Designing a minibinder against an RlpA family protein

The target was a septal ring lytic transglycosylase RlpA family protein from a Candidatus Competibacteraceae bacterium.

Target sequence: MKLPRSWRLHVLIIAALLITGTPVEVTLKPKVLKTQIGTATYYAKRFHGRTTASGVKFSQNALMAAHHHWPFGTIVRVINRKNKRTVRVRIVDRLARRSKAIIDLSRKAARELRFLRTGQGRVPVRLEVLKWGETLISPFLRGEAPAFRTGRESASPVGRLSL

Starting binder: SEEERERIAEKLLKFFEEFRKNFEEVAKNPKDKRDIEYVESVYDIFQYYYKKYTERFKDNPRFQRKMKEIKRKFDRIYKEFKRRYGR

Co-folded model of the target and the binder:
């Protein structure tokens, strides 16, 4: 396949505009599924290349993030409430239960939000879920039975939630 | 293949039954604010998955019936959770 799925979507949208005259801009905005307000931080440099809770290797050069419990693969629009800049990130990791932040960002994401190297390391954000992740379902679809955890879930940021 | 679709449907039902059990455990006895946030999010996430997969398997009456049963349990558990811990 020569074209990625996103290219097929763009082609279909353009064709619909030309045929129907429908205002495509309105149909391109993703529906916000859930909102959360709080503080964002970013990963220390030493975390680059480490295996995340989802099993994906963490990259400071990718738009990756940690959240307390949203499914891995969830697409989140992060809005810096001070400067209104936004970035889309994918949830690949877990925050420690006791962390006061609601999201921990790759340095690439923090840089696009213009708060990397601000001296504070924190910024007020609004999170907007654009698409829920399905990574927790994938083992079932592949015939793998995931290790099921009862209510004794650890607050560890790495590899503890196995649904 | 139709056999693969049926096998996937059954695996999804097993997933959603385990998903509901986990949800119920936390919702009945949330330990802190993080558990409250978890329950609120998971209820929304279940409704999203419910809509998606009942549409995908709309031609599978057993899947529809089982998923409706699971949804009724999610809704009942969440209603009781809101009554006890709601804002």
């Amino acid at each position: 396949m020569k074209l990625p799925r996103s290219w097929r979507l763009h082609v279909l949208i353009i064709a619909a505009l030309l045929i129907t005259g429908t205002p495509v801009e309105v149909t391109l905005k993703p529906k916000v599924l859930k909102t959360q307000i709080g503080t964002a931080t970013y990963y220390a440099k030493r975390f680059h290349g480490r295996t995340t809770a989802s099993g994906v290797k963490f990259s400071q050069n990718a738009l990756m993030a940690a959240h307390h419990h949203w499914p891995f693969g969830t697409i989140v629009r992060v809005i810096n409430r001070k400067n209104k800049r936004t970035v889309r990130v994918r949830i690949v990791d877990r925050l420690a239960r006791r962390s006061k932040a609601i999201i921990d960002l790759s340095r690439k994401a923090a840089r696009e939000l213009r708060f990397l190297r601000t001296g504070q390391g924190r910024v007020p954000v609004r999170l907007e879920v654009l698409k829920w992740g399905e990574t927790l379902i994938s083992p079932f679809l592949r015939g793998e039975a995931p290790a099921f955890r009862t209510g004794r879930e650890s607050a560890s940021p790495v590899g503890r939630l196995s649904l | 293949s139709e056999e693969e679709r049926e096998r996937i449907a059954e695996k999804l039902l097993k997933f959603f039954e385990e998903f509901r059990k986990n949800f119920e455990e936390v919702a009945k006895n949330p330990k802190d604010k993080r558990d409250i946030e978890y329950v609120e999010s998971v209820y929304d996430i279940f409704q999203y998955y419910y809509k998606k997969y009942t549409e995908r398997f709309k031609d599978n009456p057993r899947f529809q019936r089982k998923m409706k049963e699971i949804k009724r349990k999610f809704d009942r558990i969440y209603k009781e959770f809101k009554r006890r811990y709601g804002r």

All structures and outcomes described here are computed predictions, and none has been checked by experiment.

The first round changed F to L at position 15, in the binder's first helix, and predicted binding was reduced. The phenylalanine had rested against the target's L136, I137 and F140, whereas leucine reached only I137. The binder shifted and lost contacts with target L141 and F148, suggesting that this hydrophobic patch needed the broader ring.

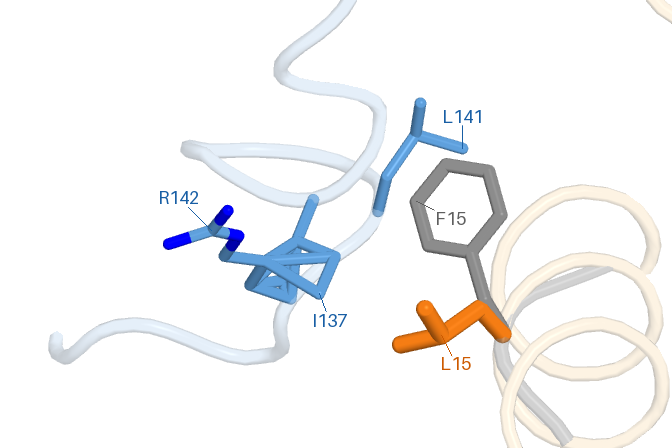
F to L at position 15 near target I137, L141 and R142, with the old binder overlaid on the new pose (old side chain gray, new orange, target blue). The close-ups each come from a single predicted structure, whose polar contacts are dashed; the text follows the consensus of the predictions, so the two can differ.

Next came R to H at position 34 and E to K at position 37, both in the second helix. Computed binding went down. Histidine stayed against target H68 and R97 and hydrogen-bonded to the R97 backbone, but lost the arginine's bonds to H68 and the S99 backbone. Lysine only grazed target Q36 and H69, giving up a backbone hydrogen bond to H69. Either loss could have been responsible.

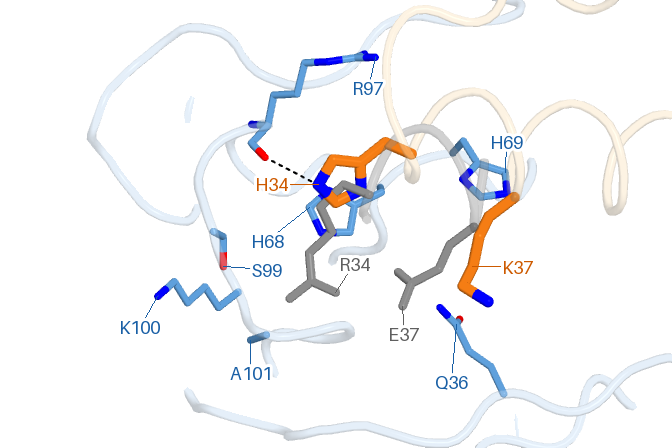
R to H at position 34 and E to K at position 37, with target Q36, H68, H69, R97 and S99.

Round three substituted D to S at position 44, also in the second helix, for a predicted gain. The aspartate had formed a salt bridge with target K34. Serine instead hydrogen-bonded to the target's L33 backbone and to W132, nestling against the tryptophan. The pose shifted, and binder E37 took over the bridge to K34, although some contacts with target R97 were lost. A small hydroxyl side chain apparently fitted here better than a carboxylate. This became the working design.

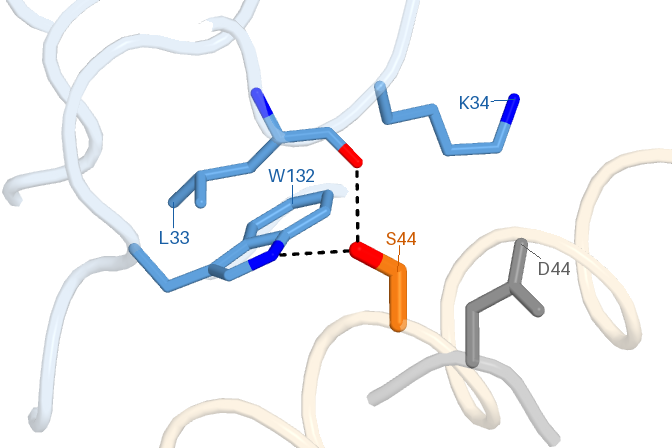
D to S at position 44, beside target L33, K34 and W132.

With Y to L at position 38 and S to R at position 41, predicted affinity fell sharply. The tyrosine had lain against target H69, while the serine touched target K34 and hydrogen-bonded to W70. The variant could not be placed reliably, so its contacts were unknown. Arginine may have been too bulky for the serine's space, but the loss of the ring could also have mattered.

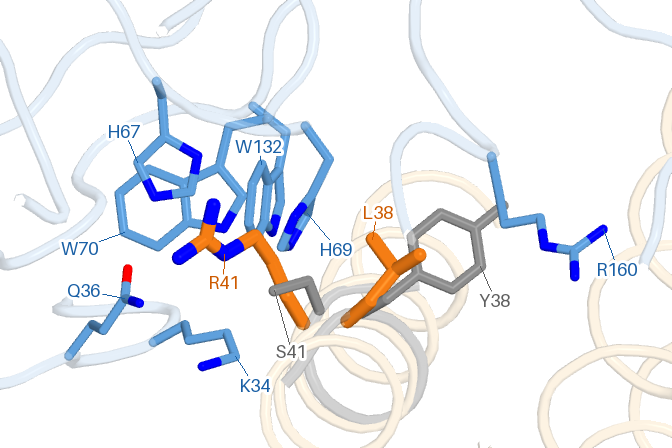
Y to L at position 38 and S to R at position 41, overlaid on the earlier pose near target K34, H69 and W70.

The fifth round combined F to M at position 15 with Y to Q at position 38, and the binder was predicted to bind far worse. It adopted a different pose, in which glutamine still met target H69 but methionine found no lasting contact. The phenylalanine had by now been bridging target L136, I137, F140 and F148, so losing that anchor was a plausible cause, though not an isolated one.

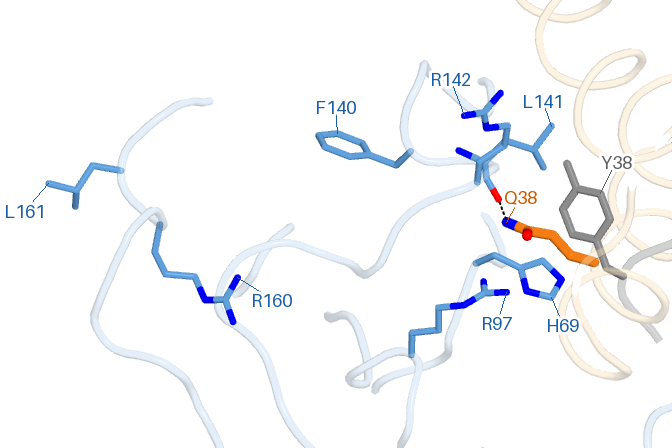
Y to Q at position 38, with target H69, R97, F140 and R160.

Round six introduced F to W at position 15 and E to F at position 18, and brought a predicted loss. Tryptophan retained target L136, I137 and F140 but missed F148. The new phenylalanine, one turn along the helix, also failed to keep the glutamate's contact with F148, and the binder shifted. Added aromatic bulk seemed to be no substitute for fit.

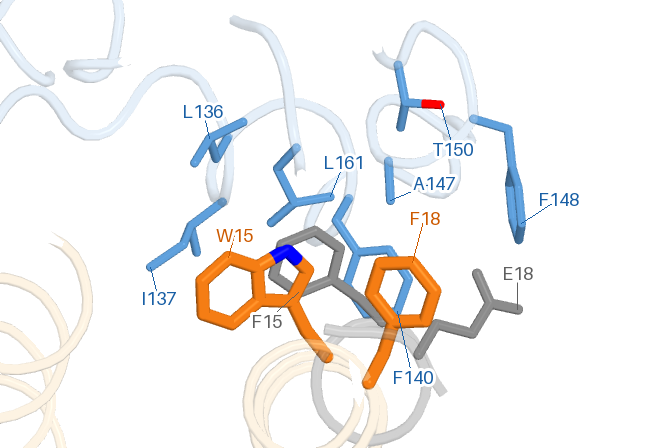
F to W at position 15 and E to F at position 18, with target L136, I137, F140 and F148.

The seventh round paired E to D at position 25, in the first helix, with S to D at position 44. Predicted binding was reduced. The glutamate had only brushed target T150, G151 and R152, and D25 gained a salt bridge to R152. D44, however, traded the serine's bonds to target L33 and W132 for its old bridge to target K34, which binder E37 lost. Given round three, this reversion was the likelier cause.

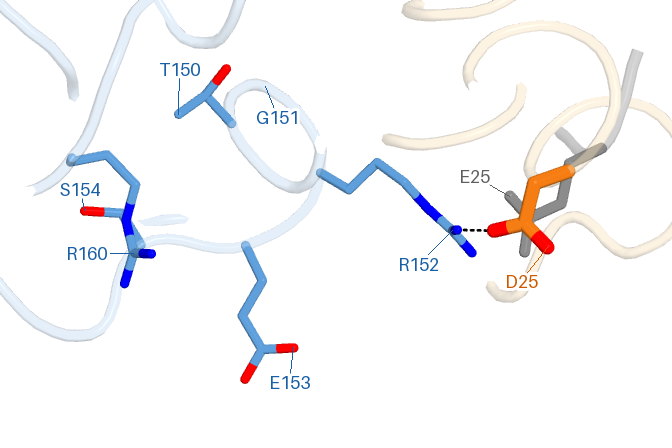
E to D at position 25, near target T150, G151 and R152.

After K to I at position 11, in the first helix, computed binding went down. Isoleucine kept the lysine's contact with target F140 and added L141, and a close approach of like charges between binder K51 and target K31 disappeared. These changes looked favorable, so the contacts did not explain the result.

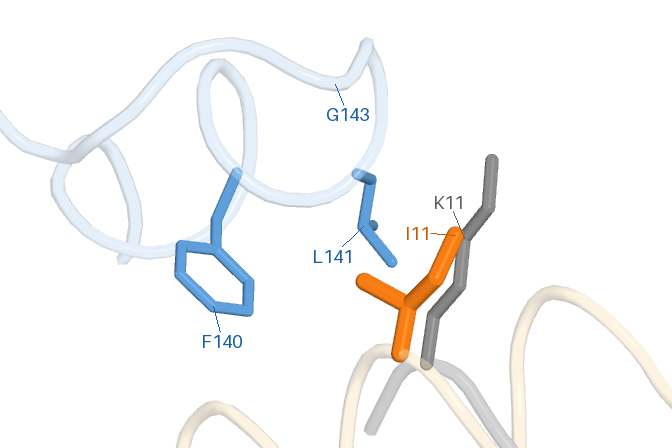
K to I at position 11, beside target F140, L141 and G143.

Round nine made two substitutions in the second helix, R to L at position 34 and I to M at position 45, and predicted affinity rose. Leucine gave up hydrogen bonds to the target backbone at R97 and S99 but lay against H68 and R97. Binder D32 and D35 gained salt bridges to R97, perhaps helped by the removal of a nearby positive charge. Methionine kept the isoleucine's contacts with target P71 and W132 and extended to L161. Their contributions could not be separated, and both entered the working design.

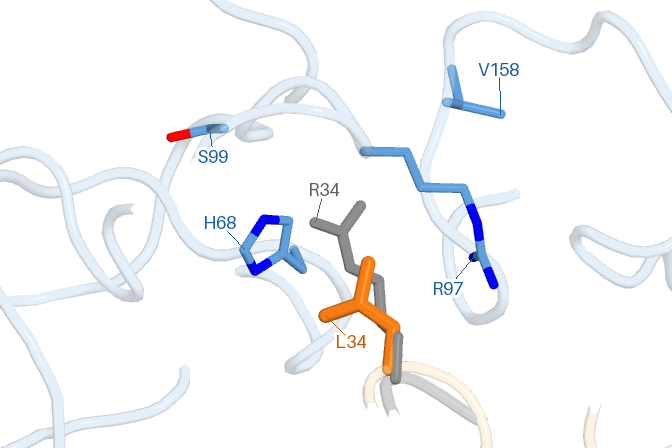
R to L at position 34, with target H68, R97 and S99.

Then L to D at position 34 and E to D at position 37 gave a binder predicted to bind worse. D34 lost the leucine's packing on target H68 and R97 and made only glancing contacts. D37 preserved the salt bridge to target K34 and the hydrogen bond to H69 but no longer reached Q36. Shorter acidic side chains probably covered this surface less well, even with positive charges nearby.

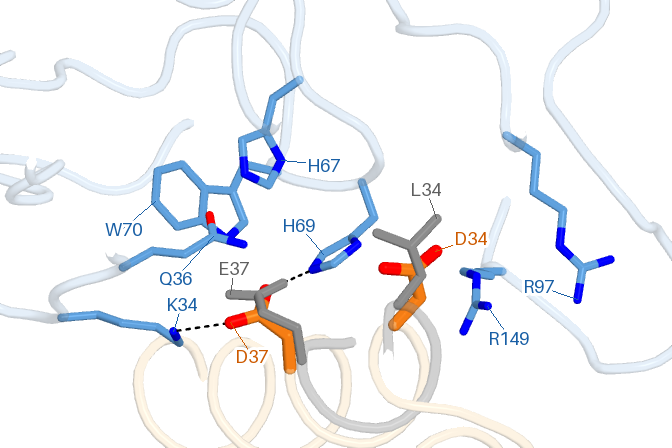
L to D at position 34 and E to D at position 37, with target K34, Q36, H69 and R97.

In round eleven, K to N at position 11 and V to R at position 42 improved predicted binding. Asparagine sat against target F140, whereas the lysine had most recently touched G143. In the second helix, valine had contacted target L161, and the longer arginine hydrogen-bonded to the target backbone at H69 and T150. The first helix also gained packing on target L141, I137 and F148. The arginine's link between two loops was an attractive explanation, but neither substitution was tested alone. Both were carried forward.

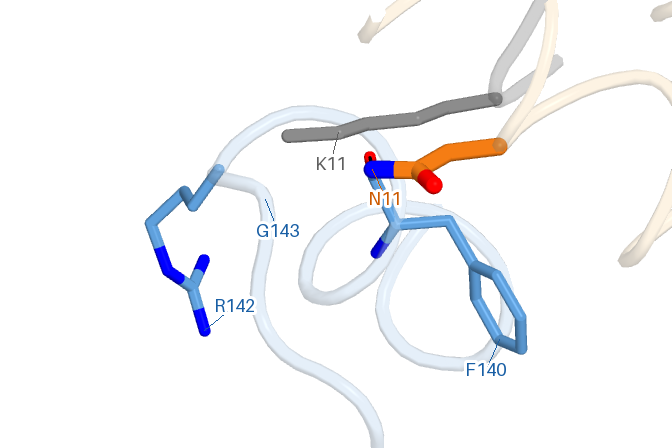
K to N at position 11, near target F140, R142 and G143.

The twelfth round brought F to Y at position 15 and M to R at position 45, with a large predicted loss. No dependable pose emerged. Both original residues had occupied hydrophobic sites, F15 against target L136, I137, F140 and F148, and M45 against P71 and W132. Burying a hydroxyl at one or a charge at the other may have been costly.

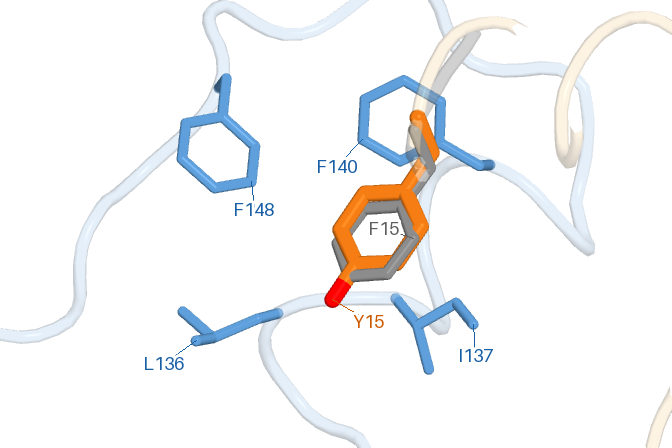
F to Y at position 15, overlaid on the earlier pose among target L136, I137, F140 and F148.

Predicted affinity fell with the next pair, F to D at position 16 and L to P at position 34. The phenylalanine, in the first helix, had touched target I137, and the leucine H68 and R97. Neither replacement held a consistent contact, and binder R42 lost its bond to the target's H69 backbone. Aspartate is a poor partner for isoleucine, and proline may have disturbed the start of the second helix.

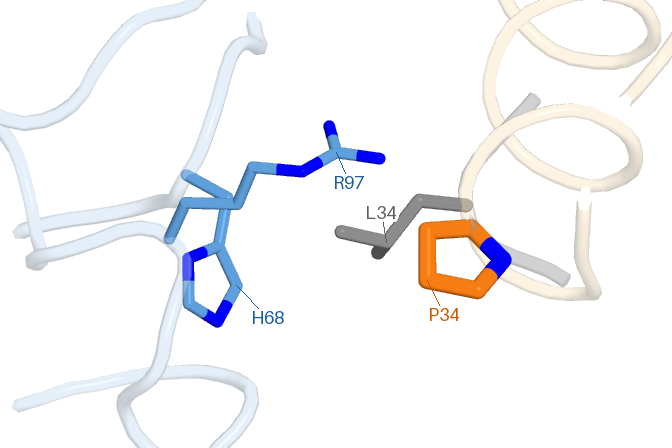
L to P at position 34, beside target H68 and R97.

Round fourteen changed Y to N at position 38 and Y to Q at position 49, and computed binding went down. Asparagine contacted and hydrogen-bonded to target H69 but lost the tyrosine's reach to R152 and the T150 backbone. Y49, further along the second helix, had leaned on target W132 and bonded to the G133 backbone, whereas glutamine scarcely met E134 and I137. The smaller amides seemed unable to span the same surfaces.

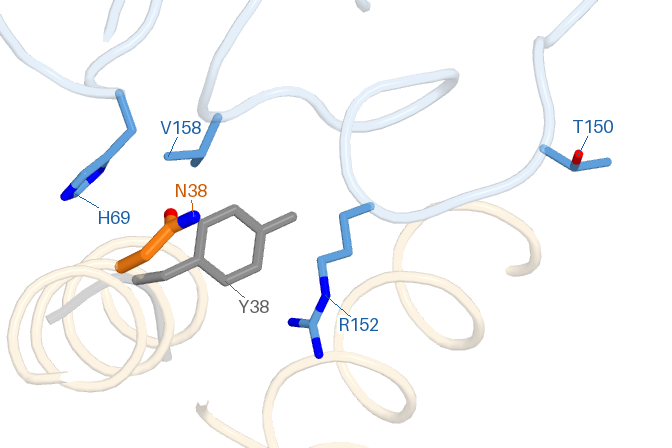
Y to N at position 38, with target H69, T150 and R152.

With D to W at position 32, in the loop between the helices, and Y to W at position 38, predicted binding was essentially unchanged. W32 only skimmed target R97, and the salt bridges to it from both D32 and D35 were lost. W38 stayed on target H69 and met A155 in place of R152 and T150. Either those bridges mattered little or the larger ring compensated. The working design was kept.

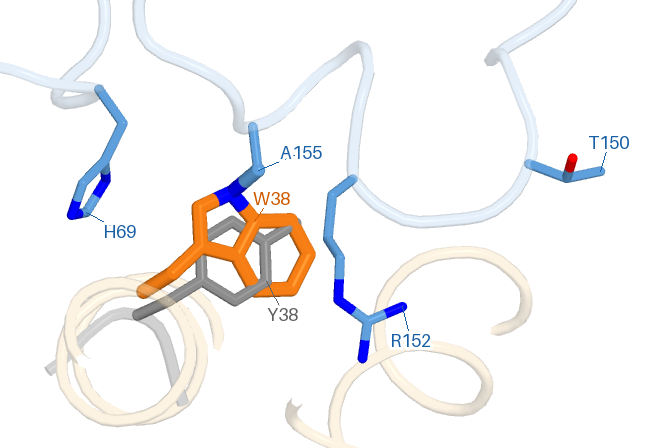
Y to W at position 38, with target H69, T150, R152 and A155.

The best design overall came from round eleven and was predicted to bind far better than the start, with a confidently modelled interface. It carried K to N at position 11, R to L at position 34, V to R at position 42, D to S at position 44 and I to M at position 45.

Final binder: SEEERERIAENLLKFFEEFRKNFEEVAKNPKDKLDIEYVESRYSMFQYYYKKYTERFKDNPRFQRKMKEIKRKFDRIYKEFKRRYGR

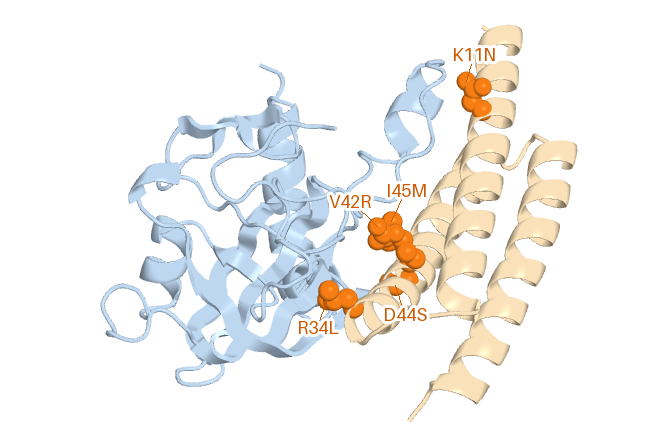
The final complex, with the target pale blue, the binder pale orange and side chains that differ from the start as orange spheres.

For this target, the predictions favor hydrophobic packing from the binder's first helix onto target L136, I137, F140, L141 and F148, centered on phenylalanine at position 15 and flanked by L12, F16 and F19. Around target W132 they favor a small hydroxyl side chain at binder position 44, a nonpolar one at 45 and tyrosine at 49. Near target H68 and H69, they favor leucine at binder position 34, glutamate at 37, an aromatic ring at 38 and arginine at 42, with asparagine at 11 in the other helix. Only F15 and S44 were supported by single substitutions, so the other preferences are less certain.

The predictions argue against replacing binder F15, returning to aspartate at 44 or using isoleucine at 11. More tentatively, they disfavor arginine at 41 or 45, aspartate at 16, and aspartate or proline at 34. An extra salt bridge or added hydrophobic bulk was no guarantee of a predicted gain.